The target is a polymerase beta nucleotidyltransferase domain-containing protein from a Bacillota bacterium.

Target sequence: MNIMDLIDKNKKNIIKVAKKYNIEKVKVSALTKKGKKFKDKDIKLLISFNGENTLYDLLSFKKEINDILKRNIDVSTIESIHPDLRKHINETIEIL

Starting nanobody binder, numbered sequentially along the chain: EVQLVESGGGLVQAGGSLRLSCVASGIDVEDYWLAWYRQPPGNERDWVATIFSRFTNYADSVKGRFTVSRDNAKNTLYLQMNSLEPEDTATYYCWDKNNEIWGQGTLVTVSS

Folding the sequences together gives this model.
Amino acid sequence: MNIMDLIDKNKKNIIKVAKKYNIEKVKVSALTKKGKKFKDKDIKLLISFNGENTLYDLLSFKKEINDILKRNIDVSTIESIHPDLRKHINETIEIL
Amino acid sequence: EVQLVESGGGLVQAGGSLRLSCVASGIDVEDYWLAWYRQPPGNERDWVATIFSRFTNYADSVKGRFTVSRDNAKNTLYLQMNSLEPEDTATYYCWDKNNEIWGQGTLVTVSS
Repeated sequence: MNIMDLIDKNKKNIIKVAKKYNIEKVKVSALTKKGKKFKDKDIKLLISFNGENTLYDLLSFKKEINDILKRNIDVSTIESIHPDLRKHINETIEIL
Repeated sequence: EVQLVESGGGLVQAGGSLRLSCVASGIDVEDYWLAWYRQPPGNERDWVATIFSRFTNYADSVKGRFTVSRDNAKNTLYLQMNSLEPEDTATYYCWDKNNEIWGQGTLVTVSS
């Protein structure tokens, strides 16, 4: 079962954990690997907190999500990605 | 080698419907991150819809009116466009994120 199947299967639990950490947006993004199918390691979550957060909140969310998915998915805030990529963030897949 | 060919564009009256097709070769539409974009006359390309795995996403301007889908047996991506408005007039392109390849585009003109 690939990471996208696991995200789909666990979508409700992911949303529940996101709300626990006051996260208002959860998006799925992929790192480009030209000419190849995306592997699990190419998939990452991009999140936005509602209000203030700490690095501890991010790492705790990442740990809970990875425990649910039984994988090691990268999680970053939308604010931490390159501005050029941020302009196109709405093109990504939305979980929340 | 990788090719995307759009079709189904044409002239349609406001309120009408069209279904666009994007036939792919060199990739499997089931496994790739695919999107529809559109370029209104004299403007830049705007994102319309994305499909990857069982997930879809839509630009706010088309939500509830447009549906992206695929037929894996025909290796074809579709865009069902309903309740068309003159503002939907554009050349529509399919896009393969994995290869960064565009199709040639298909023109949709919506008359009032």

All structures and binding effects described here are predicted by computation rather than measured in a laboratory.

The first trial makes the binder replacement p.Trp33Lys in CDR1, where the tryptophan rests against target Ser29, Ala30, Phe38 and Ile93. Predicted binding is greatly reduced, with no reliable bound arrangement. A flexible, charged lysine is probably a poor substitute for a broad ring on this largely nonpolar patch. The parent sequence, meaning the best design so far, changes only when a trial improves on it, so Trp33 stays.

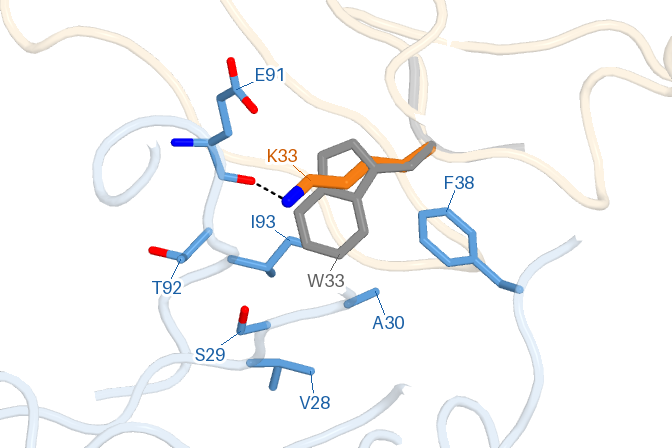
The p.Trp33Lys site, with the old side chain in gray, the new one in orange, and target residues including Ala30, Phe38 and Ile93 in blue. These views use one predicted model apiece and draw its polar contacts as dashes; the discussion ignores those that don't recur across predictions.

Trial 2 combines p.Phe55Gln and p.Asn98Ser. Phe55 in CDR2 touches target Met4, Ile7, Asp8, Ile93 and Ile95, while Asn98 in CDR3 contacts target Phe38 and hydrogen-bonds to the backbone of Gly35 and Lys36. The pair comes out far behind in the prediction, and the binder's placement becomes uncertain. Lost hydrophobic contact, a looser hold on the target loop, or both could be responsible.

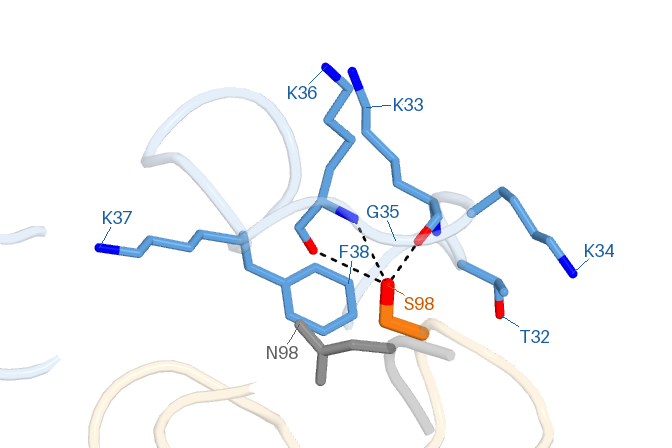
Binder p.Asn98Ser beside the target loop from Thr32 to Phe38.

Trial 3 introduces p.Lys97Gln in CDR3, where the lysine lies against target Ala30 and Phe38. The modelled interface deteriorates sharply, leaving no dependable contacts to inspect. Glutamine has a shorter hydrocarbon stretch and no positive charge, and either difference may matter.

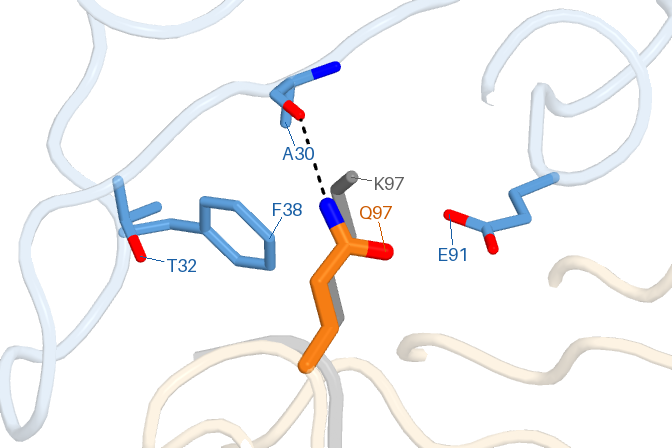
Binder p.Lys97Gln with target Ala30, Thr32, Phe38 and Glu91.

In trial 4, p.Tyr32Trp enlarges a CDR1 ring that contacts target Lys36 and Lys37. Predicted binding is essentially unchanged, and the parent sequence is kept. Tryptophan meets the same lysines, suggesting that the extra ring area adds little. Binder Lys97 gains a salt bridge to target Glu91, without evident net benefit.

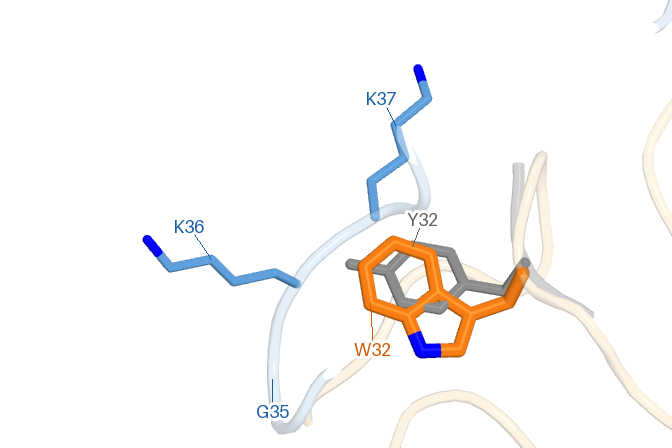
Binder p.Tyr32Trp next to target Gly35, Lys36 and Lys37.

Trial 5 pairs p.Tyr32Asn with p.Trp33Phe, changing both the ring beside target Lys36 and Lys37 and the ring over Ser29, Ala30, Phe38 and Ile93. The combination is computed to be strongly unfavorable and yields no trustworthy complex. Keeping position 33 aromatic is not enough here, although the asparagine could also be the cause.

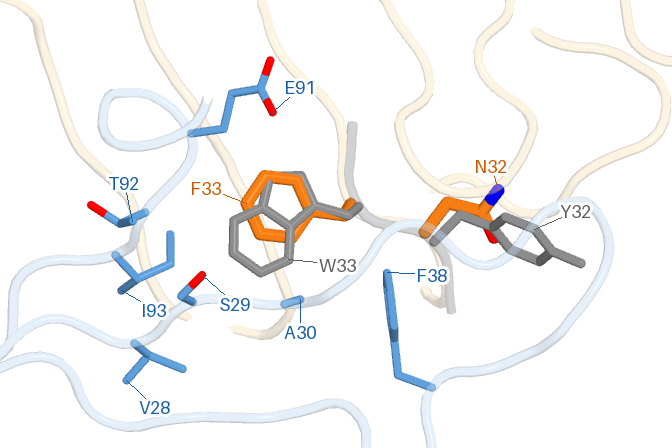
Binder p.Trp33Phe and p.Tyr32Asn among target residues including Ser29, Ala30, Phe38 and Ile93.

The same tyrosine and tryptophan, facing the target's lysines and its Phe38 patch respectively, undergo p.Tyr32Arg and p.Trp33Thr in trial 6. Predicted binding falls steeply, and the binder finds no clear position. Threonine probably covers too little of the patch, and arginine may be repelled by the lysines, but the effects cannot be separated.

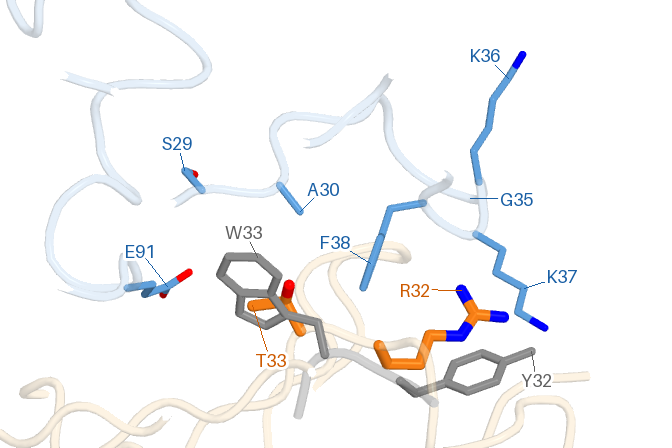
Binder p.Trp33Thr and p.Tyr32Arg near target Ala30, Lys36, Lys37 and Phe38.

Trial 7 makes p.Asp28Asn and p.Asn57Arg. Asp28 in CDR1 has no persistent target contact, whereas Asn57 in CDR2 touches target Glu94 and hydrogen-bonds to the backbone of Asn90 and Thr92. This design comes out behind in the prediction. Binder Arg57 forms a salt bridge with target Glu94, as does binder Lys97 with Glu91, but the asparagine's backbone bonds disappear. The new charge pairs may not repay that loss, though a cost at position 28 is also possible.

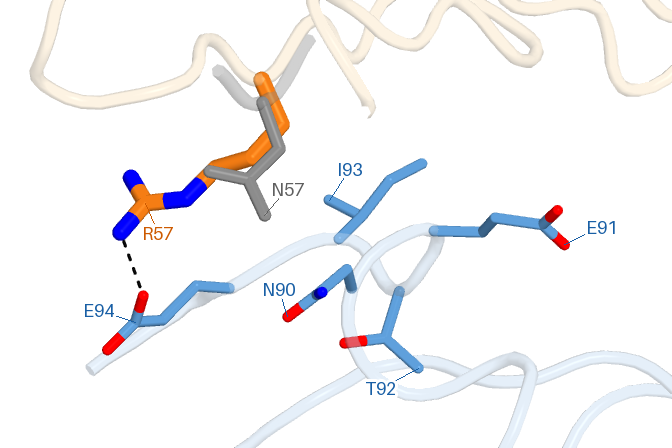
Binder p.Asn57Arg alongside target residues Asn90 to Glu94.

Trial 8 alters CDR2 with p.Phe52Tyr and p.Ser53Ile. Phe52 sits among target Met4, Phe38, Ile43 and Ile93, and Ser53 touches Met4. The modelled interface improves, and both replacements enter the parent sequence. Tyr52 retains Met4 and Phe38, Ile53 only grazes Met4, and binder Phe55 loses target Ile7 and Ile95. The gains center on target Glu91, which accepts a hydrogen bond to its backbone from binder Trp33, hydrogen-bonds with Trp95 and forms a salt bridge with Lys97. The pair may therefore help by reseating the binder.

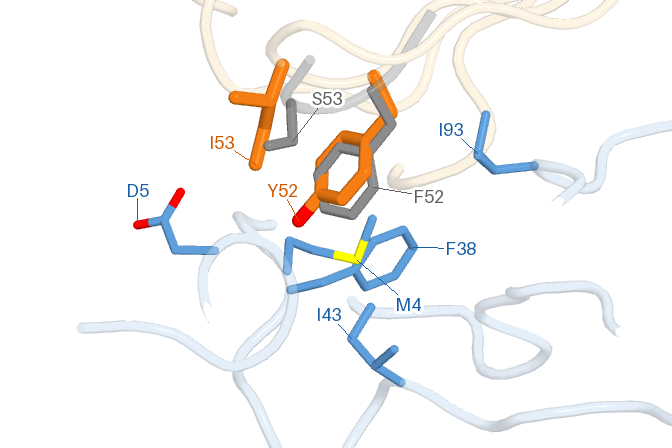
Binder p.Phe52Tyr and p.Ser53Ile with target Met4, Asp5, Phe38, Ile43 and Ile93.

In trial 9, p.Asp31His accompanies the reversion p.Tyr52Phe. Asp31 in CDR1 forms a salt bridge with target Lys37, and Tyr52 contacts target Met4 and Phe38. The result is computed to be highly unfavorable, with no well-defined complex. Loss of the salt bridge is a plausible cause, since phenylalanine was accommodated in the starting design, but the tyrosine hydroxyl may matter now that Ile53 is present.

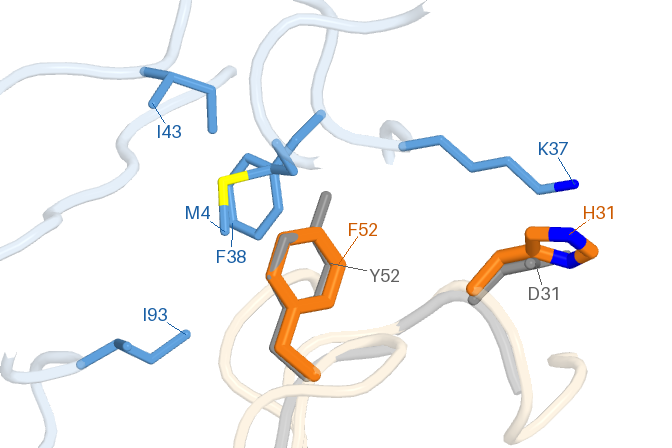
Binder p.Tyr52Phe and p.Asp31His near target Met4, Lys37 and Phe38.

Trial 10 applies p.Tyr32Met and p.Tyr52Gly. In this parent sequence, the first tyrosine leans on target Lys37 and the second on Met4 and Phe38. Predicted binding is much reduced, and the new contacts cannot be established. Glycine probably leaves a gap and loosens CDR2, while methionine lacks the flat face that met the lysine.

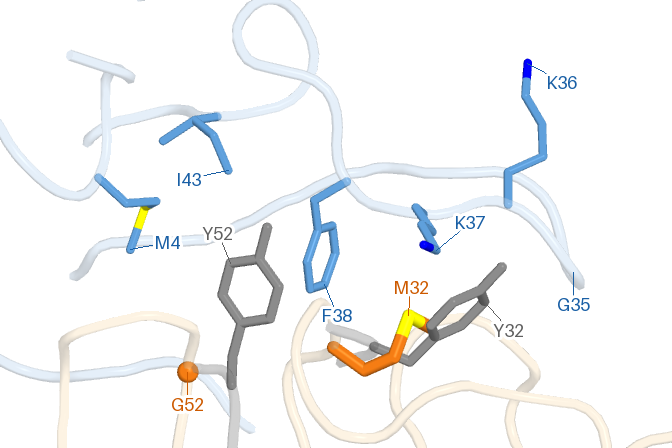
Binder p.Tyr32Met and p.Tyr52Gly with target residues including Met4, Lys37 and Phe38.

Trial 11 tests p.Glu100Ile in CDR3, where the glutamate now touches target Lys33. The variant comes out ahead in the prediction and becomes the parent sequence. Ile100 contacts target Thr32, and binder Tyr32 gains a hydrogen bond to the backbone of target Gly35. Binder Trp33 settles against target Glu91 and moves its hydrogen bond from that residue's backbone to its side chain, while binder Tyr37 and Trp95 lose their bonds to it. Removing the glutamate may let the facing loops fit together better.

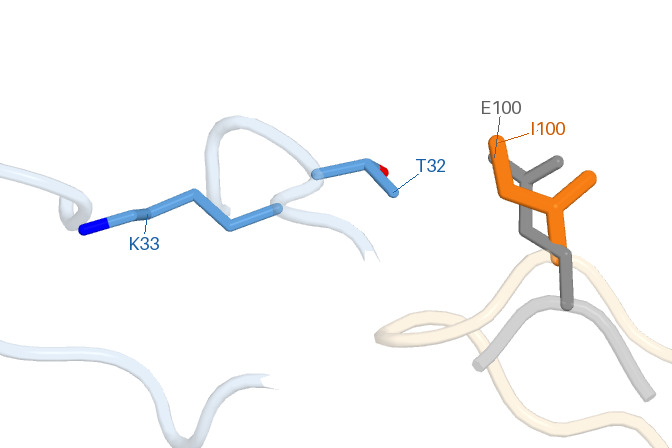
Binder p.Glu100Ile beside target Thr32 and Lys33.

Trial 12 joins p.Tyr52Phe to p.Lys97Phe. Tyr52 meets target Met4 and Phe38, while Lys97 runs past target Ala30 and Phe38 and pairs with Glu91. The modelled interface deteriorates severely, with no credible bound geometry. Phenylalanine at 97 cannot keep the salt bridge, a likely cost consistent with trial 3, although the reversion at 52 may contribute.

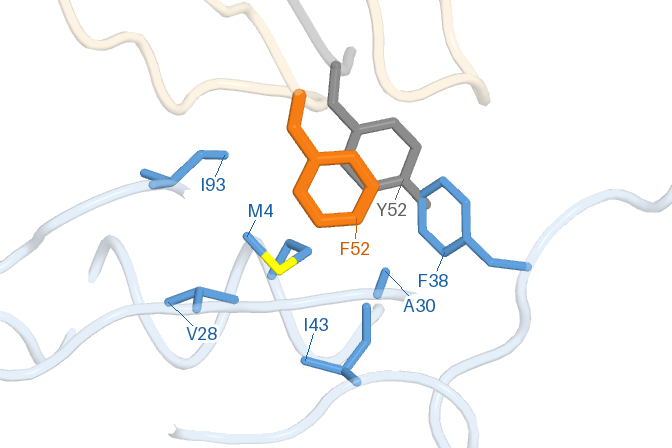
Binder p.Tyr52Phe amid target residues including Met4, Phe38, Ile43 and Ile93.

The replacements in trial 13 are p.Tyr32Leu and, in CDR3, p.Asn99Thr. Both original residues hydrogen-bond to the backbone of target Gly35, and the tyrosine also touches Lys37. The design falls far behind in the prediction and cannot be placed reliably. Either branched side chain might fit this target loop poorly.

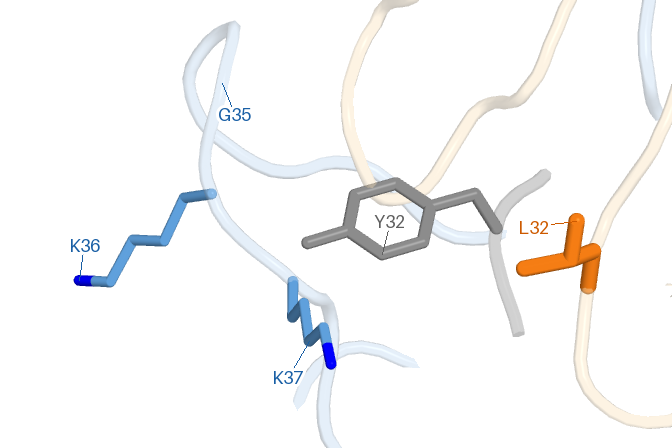
Binder p.Tyr32Leu with target Gly35, Lys36 and Lys37.

Trial 14 brings together p.Tyr32Phe and p.Ile100Ser. The tyrosine bonds to the target's Gly35 backbone and touches Lys37, and the isoleucine contacts target Thr32. Predicted binding is improved, so both are carried forward. Phe32 lies against target Lys36, while Ser100 only brushes Thr32. Binder Trp33, Tyr37 and Thr50 gain contacts with target Val28, His88 and Glu91, respectively. The benefit may come from this closer overall fit, and cannot be assigned to either replacement alone.

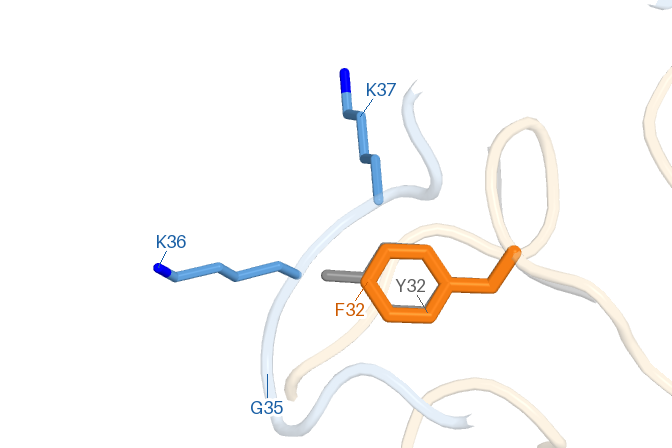
Binder p.Tyr32Phe alongside target Gly35, Lys36 and Lys37.

Trial 15 makes p.Asn98Glu. The asparagine now forms main-chain hydrogen bonds with target Lys33 and Lys34, bonds to the Lys36 backbone and touches Phe38. The replacement is computed to be very unfavorable. Glu98 contacts target Lys37 and Phe38 and bonds to the latter's backbone, but the earlier bonds vanish. Binder Phe32 and Ala35 lose contact with target Lys36 and Glu91, respectively, and binder Tyr37 loses a hydrogen bond to His88. The longer, charged side chain probably disrupts the loop pairing, outweighing a new bond from binder Lys97 to the target's Ala30 backbone.

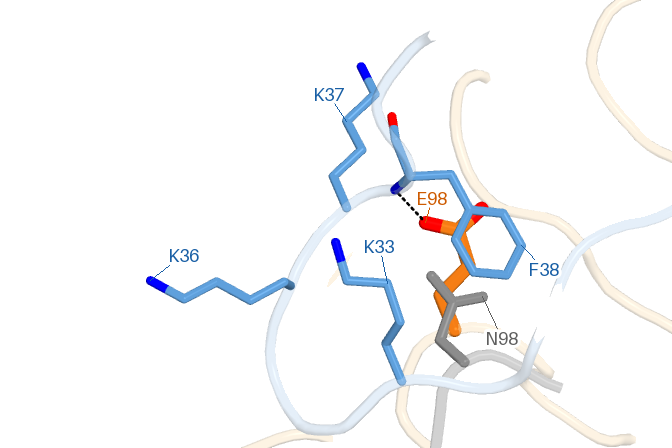
Binder p.Asn98Glu with target Lys33, Lys36, Lys37 and Phe38.

In trial 16, p.Tyr52Asp replaces the ring lying against target Met4 and Phe38. Predicted binding drops sharply, no convincing complex emerges, and Tyr52 is retained. A short, charged aspartate is likely both to underfill this hydrophobic site and to be costly to bury.

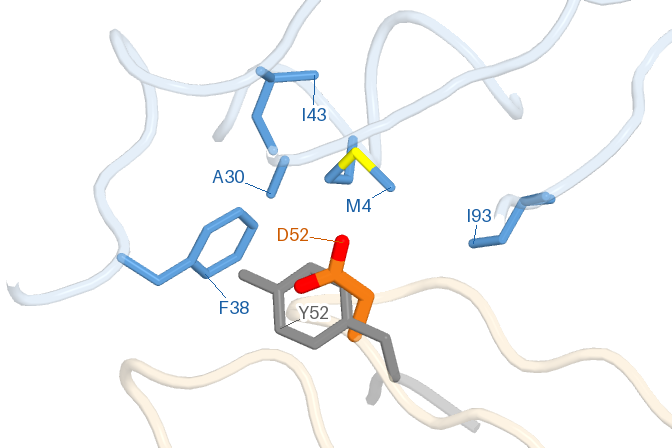
Binder p.Tyr52Asp near target Met4, Ala30, Phe38, Ile43 and Ile93.

The best design overall is that of trial 14, which comes out far ahead of the start in the prediction and has a confidently modelled interface. Relative to the start, it carries p.Tyr32Phe, p.Phe52Tyr, p.Ser53Ile and p.Glu100Ser.

Final sequence: EVQLVESGGGLVQAGGSLRLSCVASGIDVEDFWLAWYRQPPGNERDWVATIYIRFTNYADSVKGRFTVSRDNAKNTLYLQMNSLEPEDTATYYCWDKNNSIWGQGTLVTVSS

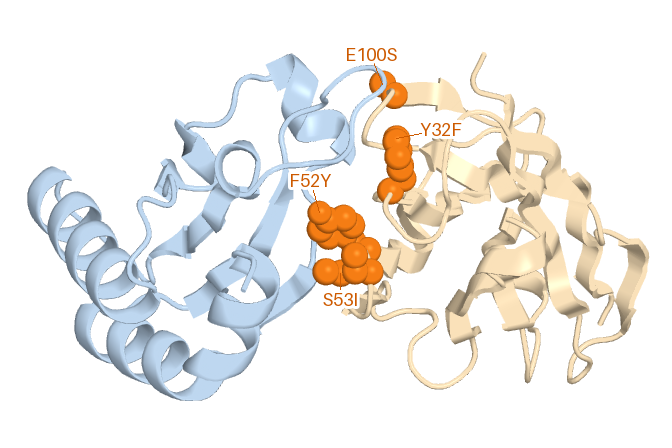
The final complex, with the target in pale blue, the binder in pale orange and side chains that differ from the start as orange spheres.

The predictions favor a binder that covers the target's nonpolar surface around Met4, Ala30, Phe38 and Ile93 with large aromatic side chains, here Trp33, Tyr52 and Phe55. They also favor lysine at binder position 97, which combines hydrocarbon contact with a salt bridge to target Glu91, and asparagine at 98, which fits the backbone of the target's lysine-rich loop. Binder Tyr37, Trp47, Thr50 and Trp95 surround Glu91, and binder Arg54 pairs with target Asp5 and Asp8, though none of these positions was varied.

Nearby, the preferred designs keep a ring at binder position 32, an acid at 31 opposite target Lys37, and asparagines at 57 and 99 that bond to the target backbone. They also carry isoleucine at 53 alongside Tyr52, and isoleucine or serine in place of glutamate at 100. Much of this evidence, like that for Phe55, comes from paired replacements and is less certain. The clearest changes to avoid, according to the predictions, are trading the rings at 33 or 52 for charged side chains, giving up the lysine at 97, and placing a longer, acidic residue at 98.